Interviewer: The target is trehalose 6-phosphate phosphatase from Cellulomonas: MTEALPDVLGALAADPARRPLLVALDFDGTLAPLQDDPSASRILPAGVEVLARLAQTSGVALALVSGRAMHDLHVLAQVPEGTFLIGSHGAERARVTTFGLDRDVVQLTDEQADRLASLGAEAARIARGRDGVWVETKPTAVVVHTRLAEAVDAEPAEQEAIALGERLGSGVLHGKDVVEISVLRASKGEALTALRDELGAPVVLYAGDDVTDEHAFDALRADDVTVKVGAGTTAARFRVDDPDELVATLAALAEAL

The starting nanobody, numbered sequentially along its chain, is: EVQLVESGGGLVQAGESLRLSCAASGSISNFYELGWYRQPPGKQREGVAAIMGSGRIMYAESVKGRFAISKANAKNTVYLQMNSLRPEDTAVYYCKVSLLNSGYWGQGTQVTVSS

The two are predicted to dock like this:
Amino acid sequence: MTEALPDVLGALAADPARRPLLVALDFDGTLAPLQDDPSASRILPAGVEVLARLAQTSGVALALVSGRAMHDLHVLAQVPEGTFLIGSHGAERARVTTFGLDRDVVQLTDEQADRLASLGAEAARIARGRDGVWVETKPTAVVVHTRLAEAVDAEPAEQEAIALGERLGSGVLHGKDVVEISVLRASKGEALTALRDELGAPVVLYAGDDVTDEHAFDALRADDVTVKVGAGTTAARFRVDDPDELVATLAALAEAL
Amino acid sequence: EVQLVESGGGLVQAGESLRLSCAASGSISNFYELGWYRQPPGKQREGVAAIMGSGRIMYAESVKGRFAISKANAKNTVYLQMNSLRPEDTAVYYCKVSLLNSGYWGQGTQVTVSS
């Protein structure tokens, strides 16, 4: 018998021995519909209401886990006080407070800082002359974006960025229309595991929509609640069709808690 | 559950100092935020100062340089040293302790600063 997601969440809500519950969610494509303009991404209005309710619920810890740099994640998501933010695919962590972000300190070694500078310079060369290809600099990574470029420019830029990352990076992520090259080893799964251990959370609920979320699903425990948003092959235990369905599911959880 | 009791409030003249204390009924060694908030007459509650779980201390711009937050783990107590007080610092001051995603508030202590 296959358990349905609402039944599993109902059972979690009814069992006070399974606290704290870590509710961890990706942002883009999970809480926020995908956008052509990344700066236009926003959590669905119903999602904002659900997160506010979860953030005020005793025994629930709320986290966002994203590839976005911390500043962008914080500004765009506008999540409640007490929410943990994990940005840059796990390399950055903060907690939202009344006074702003309480950020973990990220320090690069001299070698890592030199590599980041070299990556930035070489990525700029990859983007030169290729309309729609642009470079984002993060504290620990360089990102080559190709969404706005035509295939004739996008495909070579992506291949050159992957090759650059294999030569100089510590991690290369090739997503849809994007190549991110990090000088740190970090993953969403490692960041989630660290947070759950700190909180003593017996169960993690994690939802996500892309390849970096699949790595997180693999890193979590068999009895955690893993949810794929959207189509495609997944290691997650459960699936919802889109962000609207995810938010409706979380709303039911919040009411049952 | 943690109970919080503020003390040290009172009536003072502008330019004087006060020291607020917040005694917690349980350990405050493992925290996400230890903070002081205030509610001025007719206004919403606002943050004043906090010690974060990271060890970082944050202040509202209006009190920076004049107020100092500290703690004594052995006494489970959070302090707010308020120097160079101004009439606009008049408010009920509340202690807040955030532990594992649970927030606890004290009942507040009145601070009144006369011209």

Designer: All structures and effects here are computed predictions, with no binding measured.

Interviewer: In the binder's CDR2, S54 hydrogen-bonds to target D102. Does S54L outperform the starting design?

Designer: No, it is predicted to underperform, and no reliable pose emerges. Leucine has no hydroxyl to offer the carboxylate, which may be why.

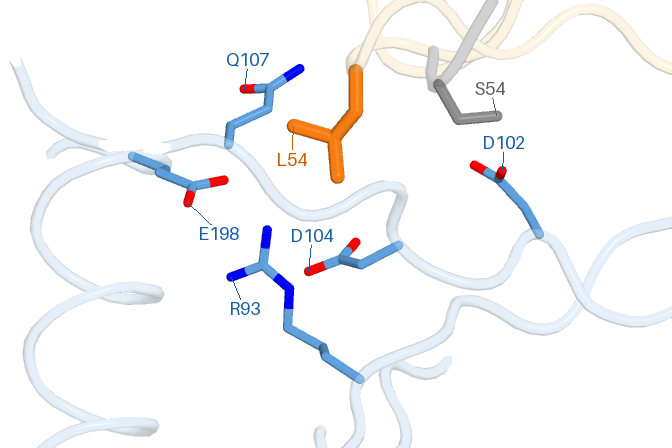
S54L near target D102 and D104, with the old side chain gray, the new one orange and target residues blue. Only one of the repeated predictions is pictured each time, with dashes for its possible hydrogen bonds; only those that persist from model to model count as bonds in the text.

Interviewer: Binder R56 makes a salt bridge with target D102 and hydrogen-bonds to target R103's backbone. Does R56F tighten or loosen binding?

Designer: The prediction is looser, again with an uncertain pose. Phenylalanine supplies neither the charge nor the hydrogen bond this site seems to need.

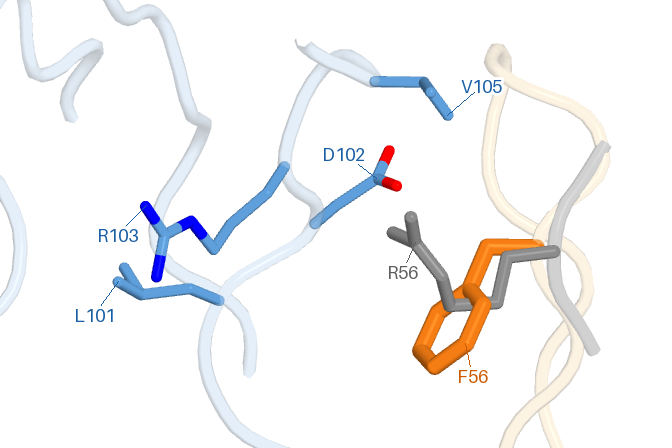
R56F overlaid on the earlier pose, near target D102 and R103.

Interviewer: In CDR3, S102 grazes target S58. Would S102T make the complex more or less stable?

Designer: More stable, as modelled, so it becomes the incumbent. Threonine also just grazes S58, leaving the gain unexplained by contacts.

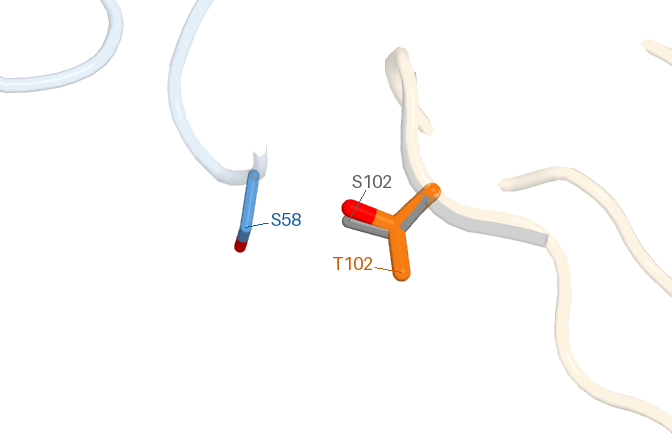
S102T beside target S58.

Interviewer: CDR1's Y32 rests against target F84, R95 and L199 and hydrogen-bonds to E198, while binder L99 has no lasting contact. Tell me what Y32L/L99F does to affinity.

Designer: It raises predicted affinity greatly, and both substitutions are kept. L32 retains the packing without the hydrogen bond, the new phenylalanine reaches target P20 and L199, and binder L100 gains a backbone hydrogen bond with target G59. Fuller coverage of this hydrophobic patch probably helps, though neither substitution can be credited alone.

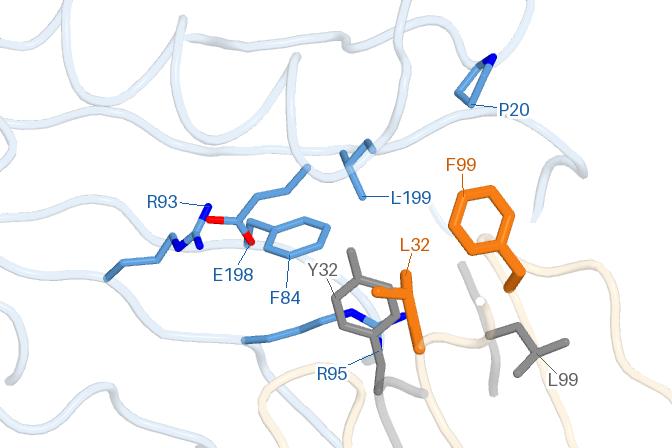
Y32L/L99F with target P20, F84, R95 and L199.

Interviewer: Binder N101 hydrogen-bonds to the backbone of target A55 and T57 and lies against Q56 and T57. Does N101Y make a weaker binder?

Designer: Yes, much weaker in the model. Tyrosine contacts target S58 and G59 instead, and binder L32 loses target L199. The ring probably cannot fit where the small amide meets the backbone.

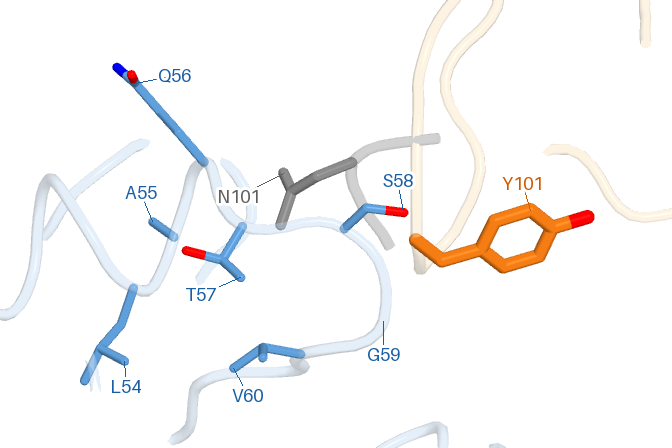
N101Y beside target A55 through G59.

Interviewer: Binder L32 sits against target F84, R95 and L199, and S54 now only brushes target D102. Does L32R/S54R outperform the incumbent?

Designer: No, it is expected to underperform. Both arginines form salt bridges with target E198, and R54 adds one with D104. But R32 gives up F84 and L199, and R54 approaches the positive target R93. Lost packing and repulsion may outweigh the new charge pairs.

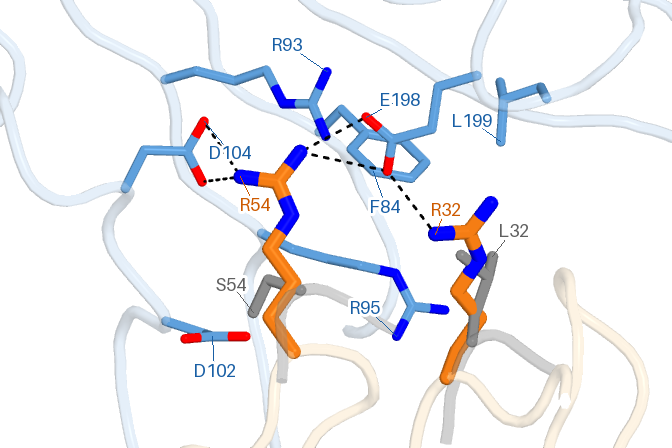
L32R/S54R among target F84, R93, D104 and E198.

Interviewer: Binder R56 pairs with target D102. L100 nestles against target P20, V60 and A61, with its backbone bonded to G59. Is binding tighter or looser with R56L/L100Y?

Designer: Far looser, by the prediction, with no dependable pose. Removing the charge could be responsible, as could crowding at position 100.

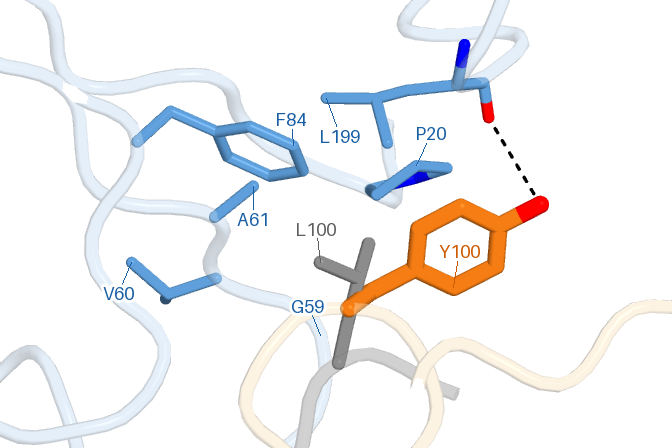
L100Y near target P20, G59, V60 and A61.

Interviewer: Binder E33 skims target F99, while M58 lies across target F99, G100 and D102. What would E33Y/M58W do to the complex's stability?

Designer: Computed stability falls sharply. Both rings contact target F99, but the pose shifts, W58 misses G100 and D102, and packing on target T97, P20 and L199 diminishes. The added bulk seems to displace the binder.

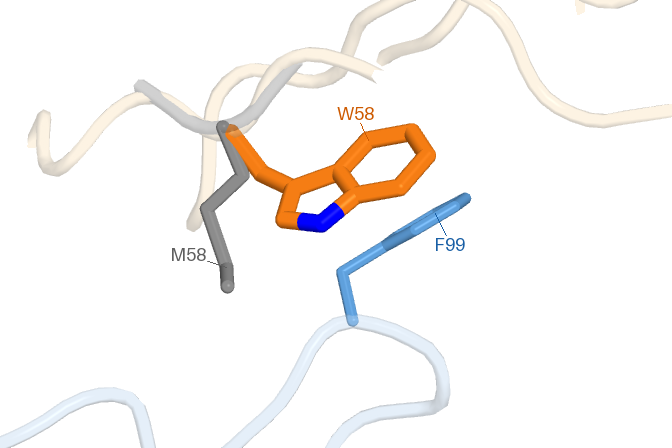
M58W beside target F99, with the old binder overlaid on the new pose.

Interviewer: Back to binder N101 and its bonds to the backbone of target A55 and T57. What does N101R do to affinity?

Designer: It lowers predicted affinity greatly. Arginine loses both bonds and hardly reaches target S58. Like tyrosine, it seems too large to take asparagine's place.

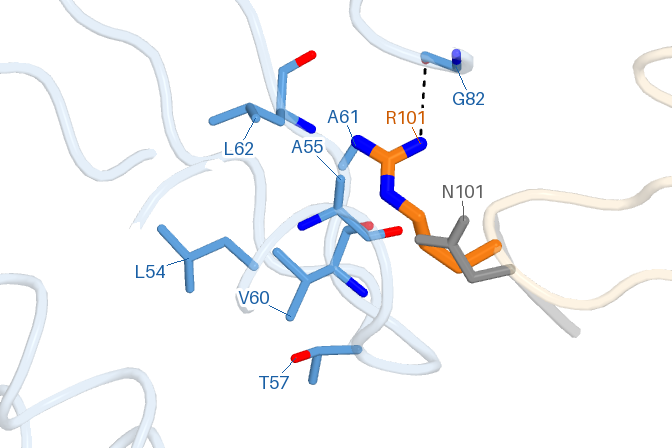
N101R near target A55, T57 and V60.

Interviewer: Binder R56 both packs against and charge-pairs with target D102. Would R56Y weaken binding?

Designer: Yes, by a wide margin in the prediction. Tyrosine scarcely meets D102, and binder L100 loses its bond to target G59. A hydroxyl is apparently no replacement for a positive charge.

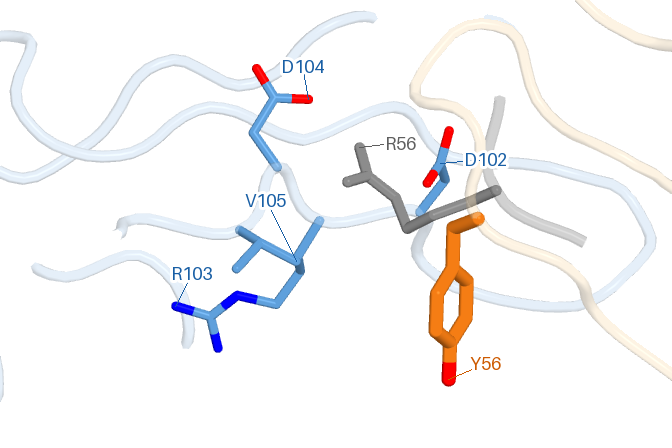
R56Y near target D102, R103 and D104.

Interviewer: Binder N101 holds the backbone of target A55 and T57, and T102 now hydrogen-bonds to target S58. Does N101Y/T102Q beat the incumbent?

Designer: No, it is modelled as much worse. Y101 again moves to target S58 and G59, and Q102 loses threonine's hydrogen bond. N101Y alone is already very costly, so glutamine's share is unclear.

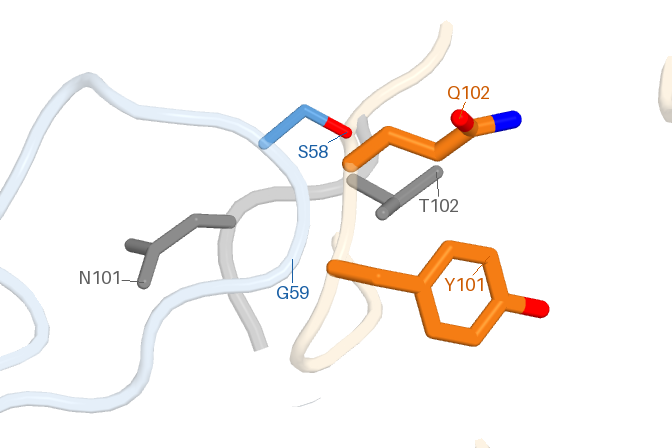
N101Y/T102Q beside target S58 and G59.

Interviewer: Binder S54 lightly touches target D102, and Y59 lightly touches target F99. Does S54D/Y59W tighten or loosen binding?

Designer: It looks far looser in the prediction, and the pose is unreliable. Aspartate may be repelled by target D102 and D104, though tryptophan could also contribute.

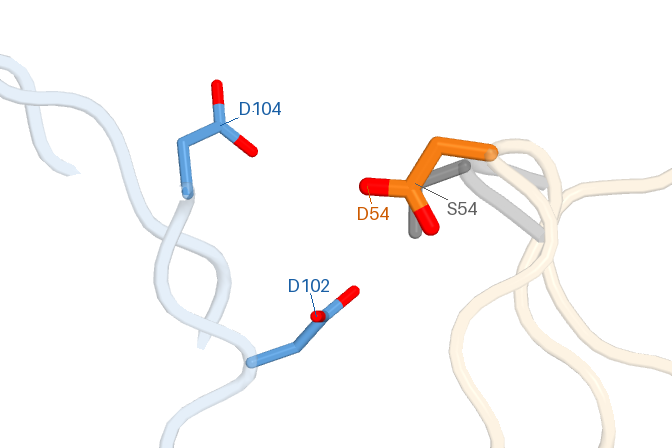
S54D overlaid on the earlier pose, near target D102 and D104.

Interviewer: Neither S29 nor F31 in CDR1 keeps contact with the target. Would S29P/F31Y leave the complex more or less stable?

Designer: More stable, as computed, making this the incumbent. Neither new residue holds a target contact, so the interface offers no explanation. Proline might stiffen the loop, but that is conjecture.

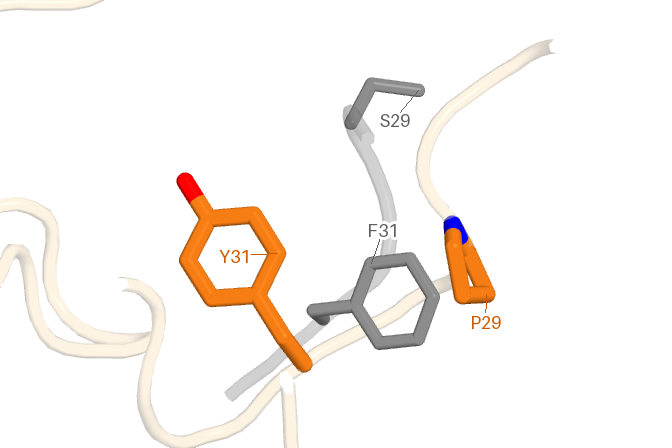
S29P/F31Y, with no target residue close enough to draw.

Interviewer: Here binder S54 hydrogen-bonds to target D102, and L100 covers target P20, G59, V60 and A61. How does S54L/L100F affect affinity?

Designer: Predicted affinity drops steeply. F100 adds target L199 but loses the backbone bond to G59, and L54 loses its hold on D102. Binder R56 also loses its D102 salt bridge, and L32 leaves target F84 and L199. S54L is unfavorable alone, so phenylalanine's part is uncertain.

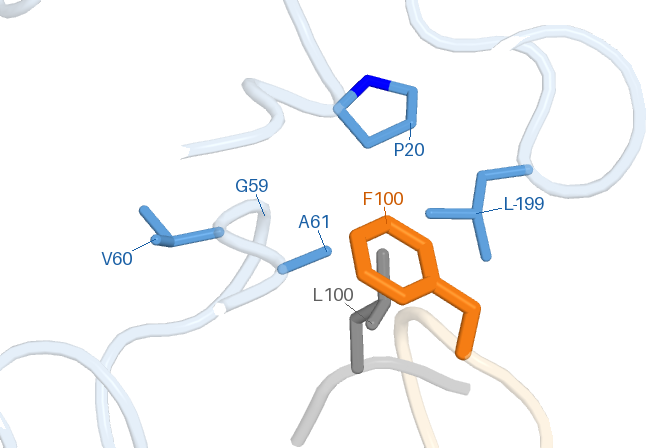
L100F among target P20, G59, V60, A61 and L199.

Interviewer: Binder R56 now bridges target D102 and D104 and bonds to R103's backbone, while M58 spans target F99, G100 and D102. Is R56K/M58A a weaker binder?

Designer: Yes, it is predicted to be far weaker. Lysine keeps the bonds to D102 and R103 but misses D104, and alanine touches only target F99. Charge alone may not suffice, though the two losses cannot be separated.

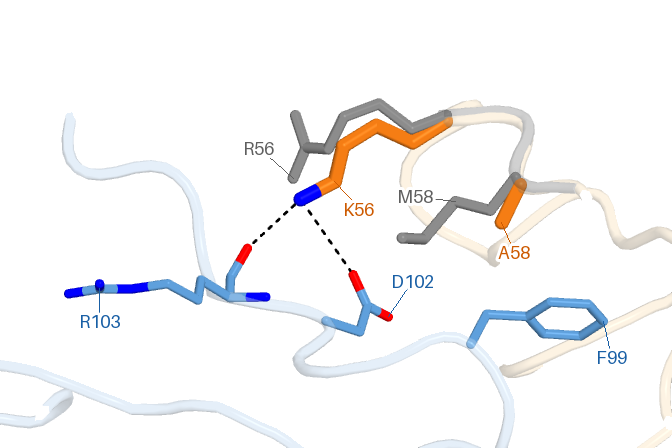
R56K/M58A with target F99, D102 and R103.

Interviewer: Binder L32 contacts target F84, R95 and L199. Does L32F outperform the incumbent?

Designer: No, it falls far short in the model. Phenylalanine keeps F84 and R95 but loses L199, and binder S54 loses its bond to target D102. Leucine's shape probably matters as much as its hydrophobicity.

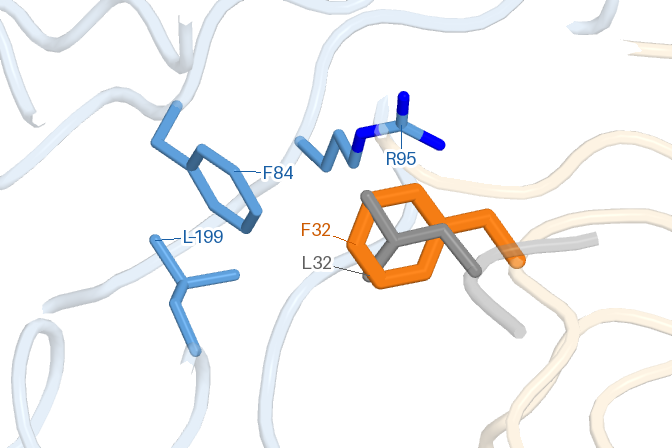
L32F with target F84, R95 and L199.

Interviewer: Which design is best overall?

Designer: The one carrying S29P/F31Y/Y32L/L99F/S102T, predicted to bind far better than the start, with a confidently modelled interface: EVQLVESGGGLVQAGESLRLSCAASGSIPNYLELGWYRQPPGKQREGVAAIMGSGRIMYAESVKGRFAISKANAKNTVYLQMNSLRPEDTAVYYCKVSFLNTGYWGQGTQVTVSS

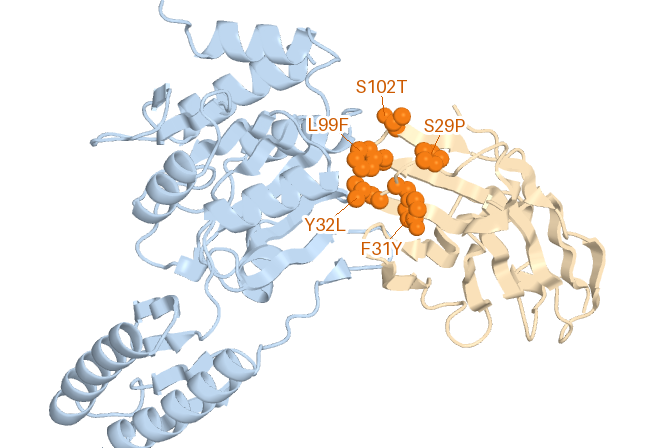
The final complex, with the target pale blue, the binder pale orange and the changed side chains as orange spheres.

Interviewer: What does this target want from a binder?

Designer: The predictions favor hydrophobic side chains over target P20, F84, V60 and L199: leucine at binder position 32, phenylalanine at 99 and leucine at 100. Around target D102 and D104, they favor arginine at 56 and serine at 54, with methionines at 52 and 58 against target F99. Along target A55 to S58, they favor small polar residues, asparagine at 101 and threonine at 102. Proline at 29 and tyrosine at 31 help as a pair, without direct contact.

They disfavor aromatics at 56, leucine at 54, phenylalanine at 32 and large residues at 101. Judging only from paired substitutions, they also argue against charges at 32 or 54, rings at 100 and resizing 58.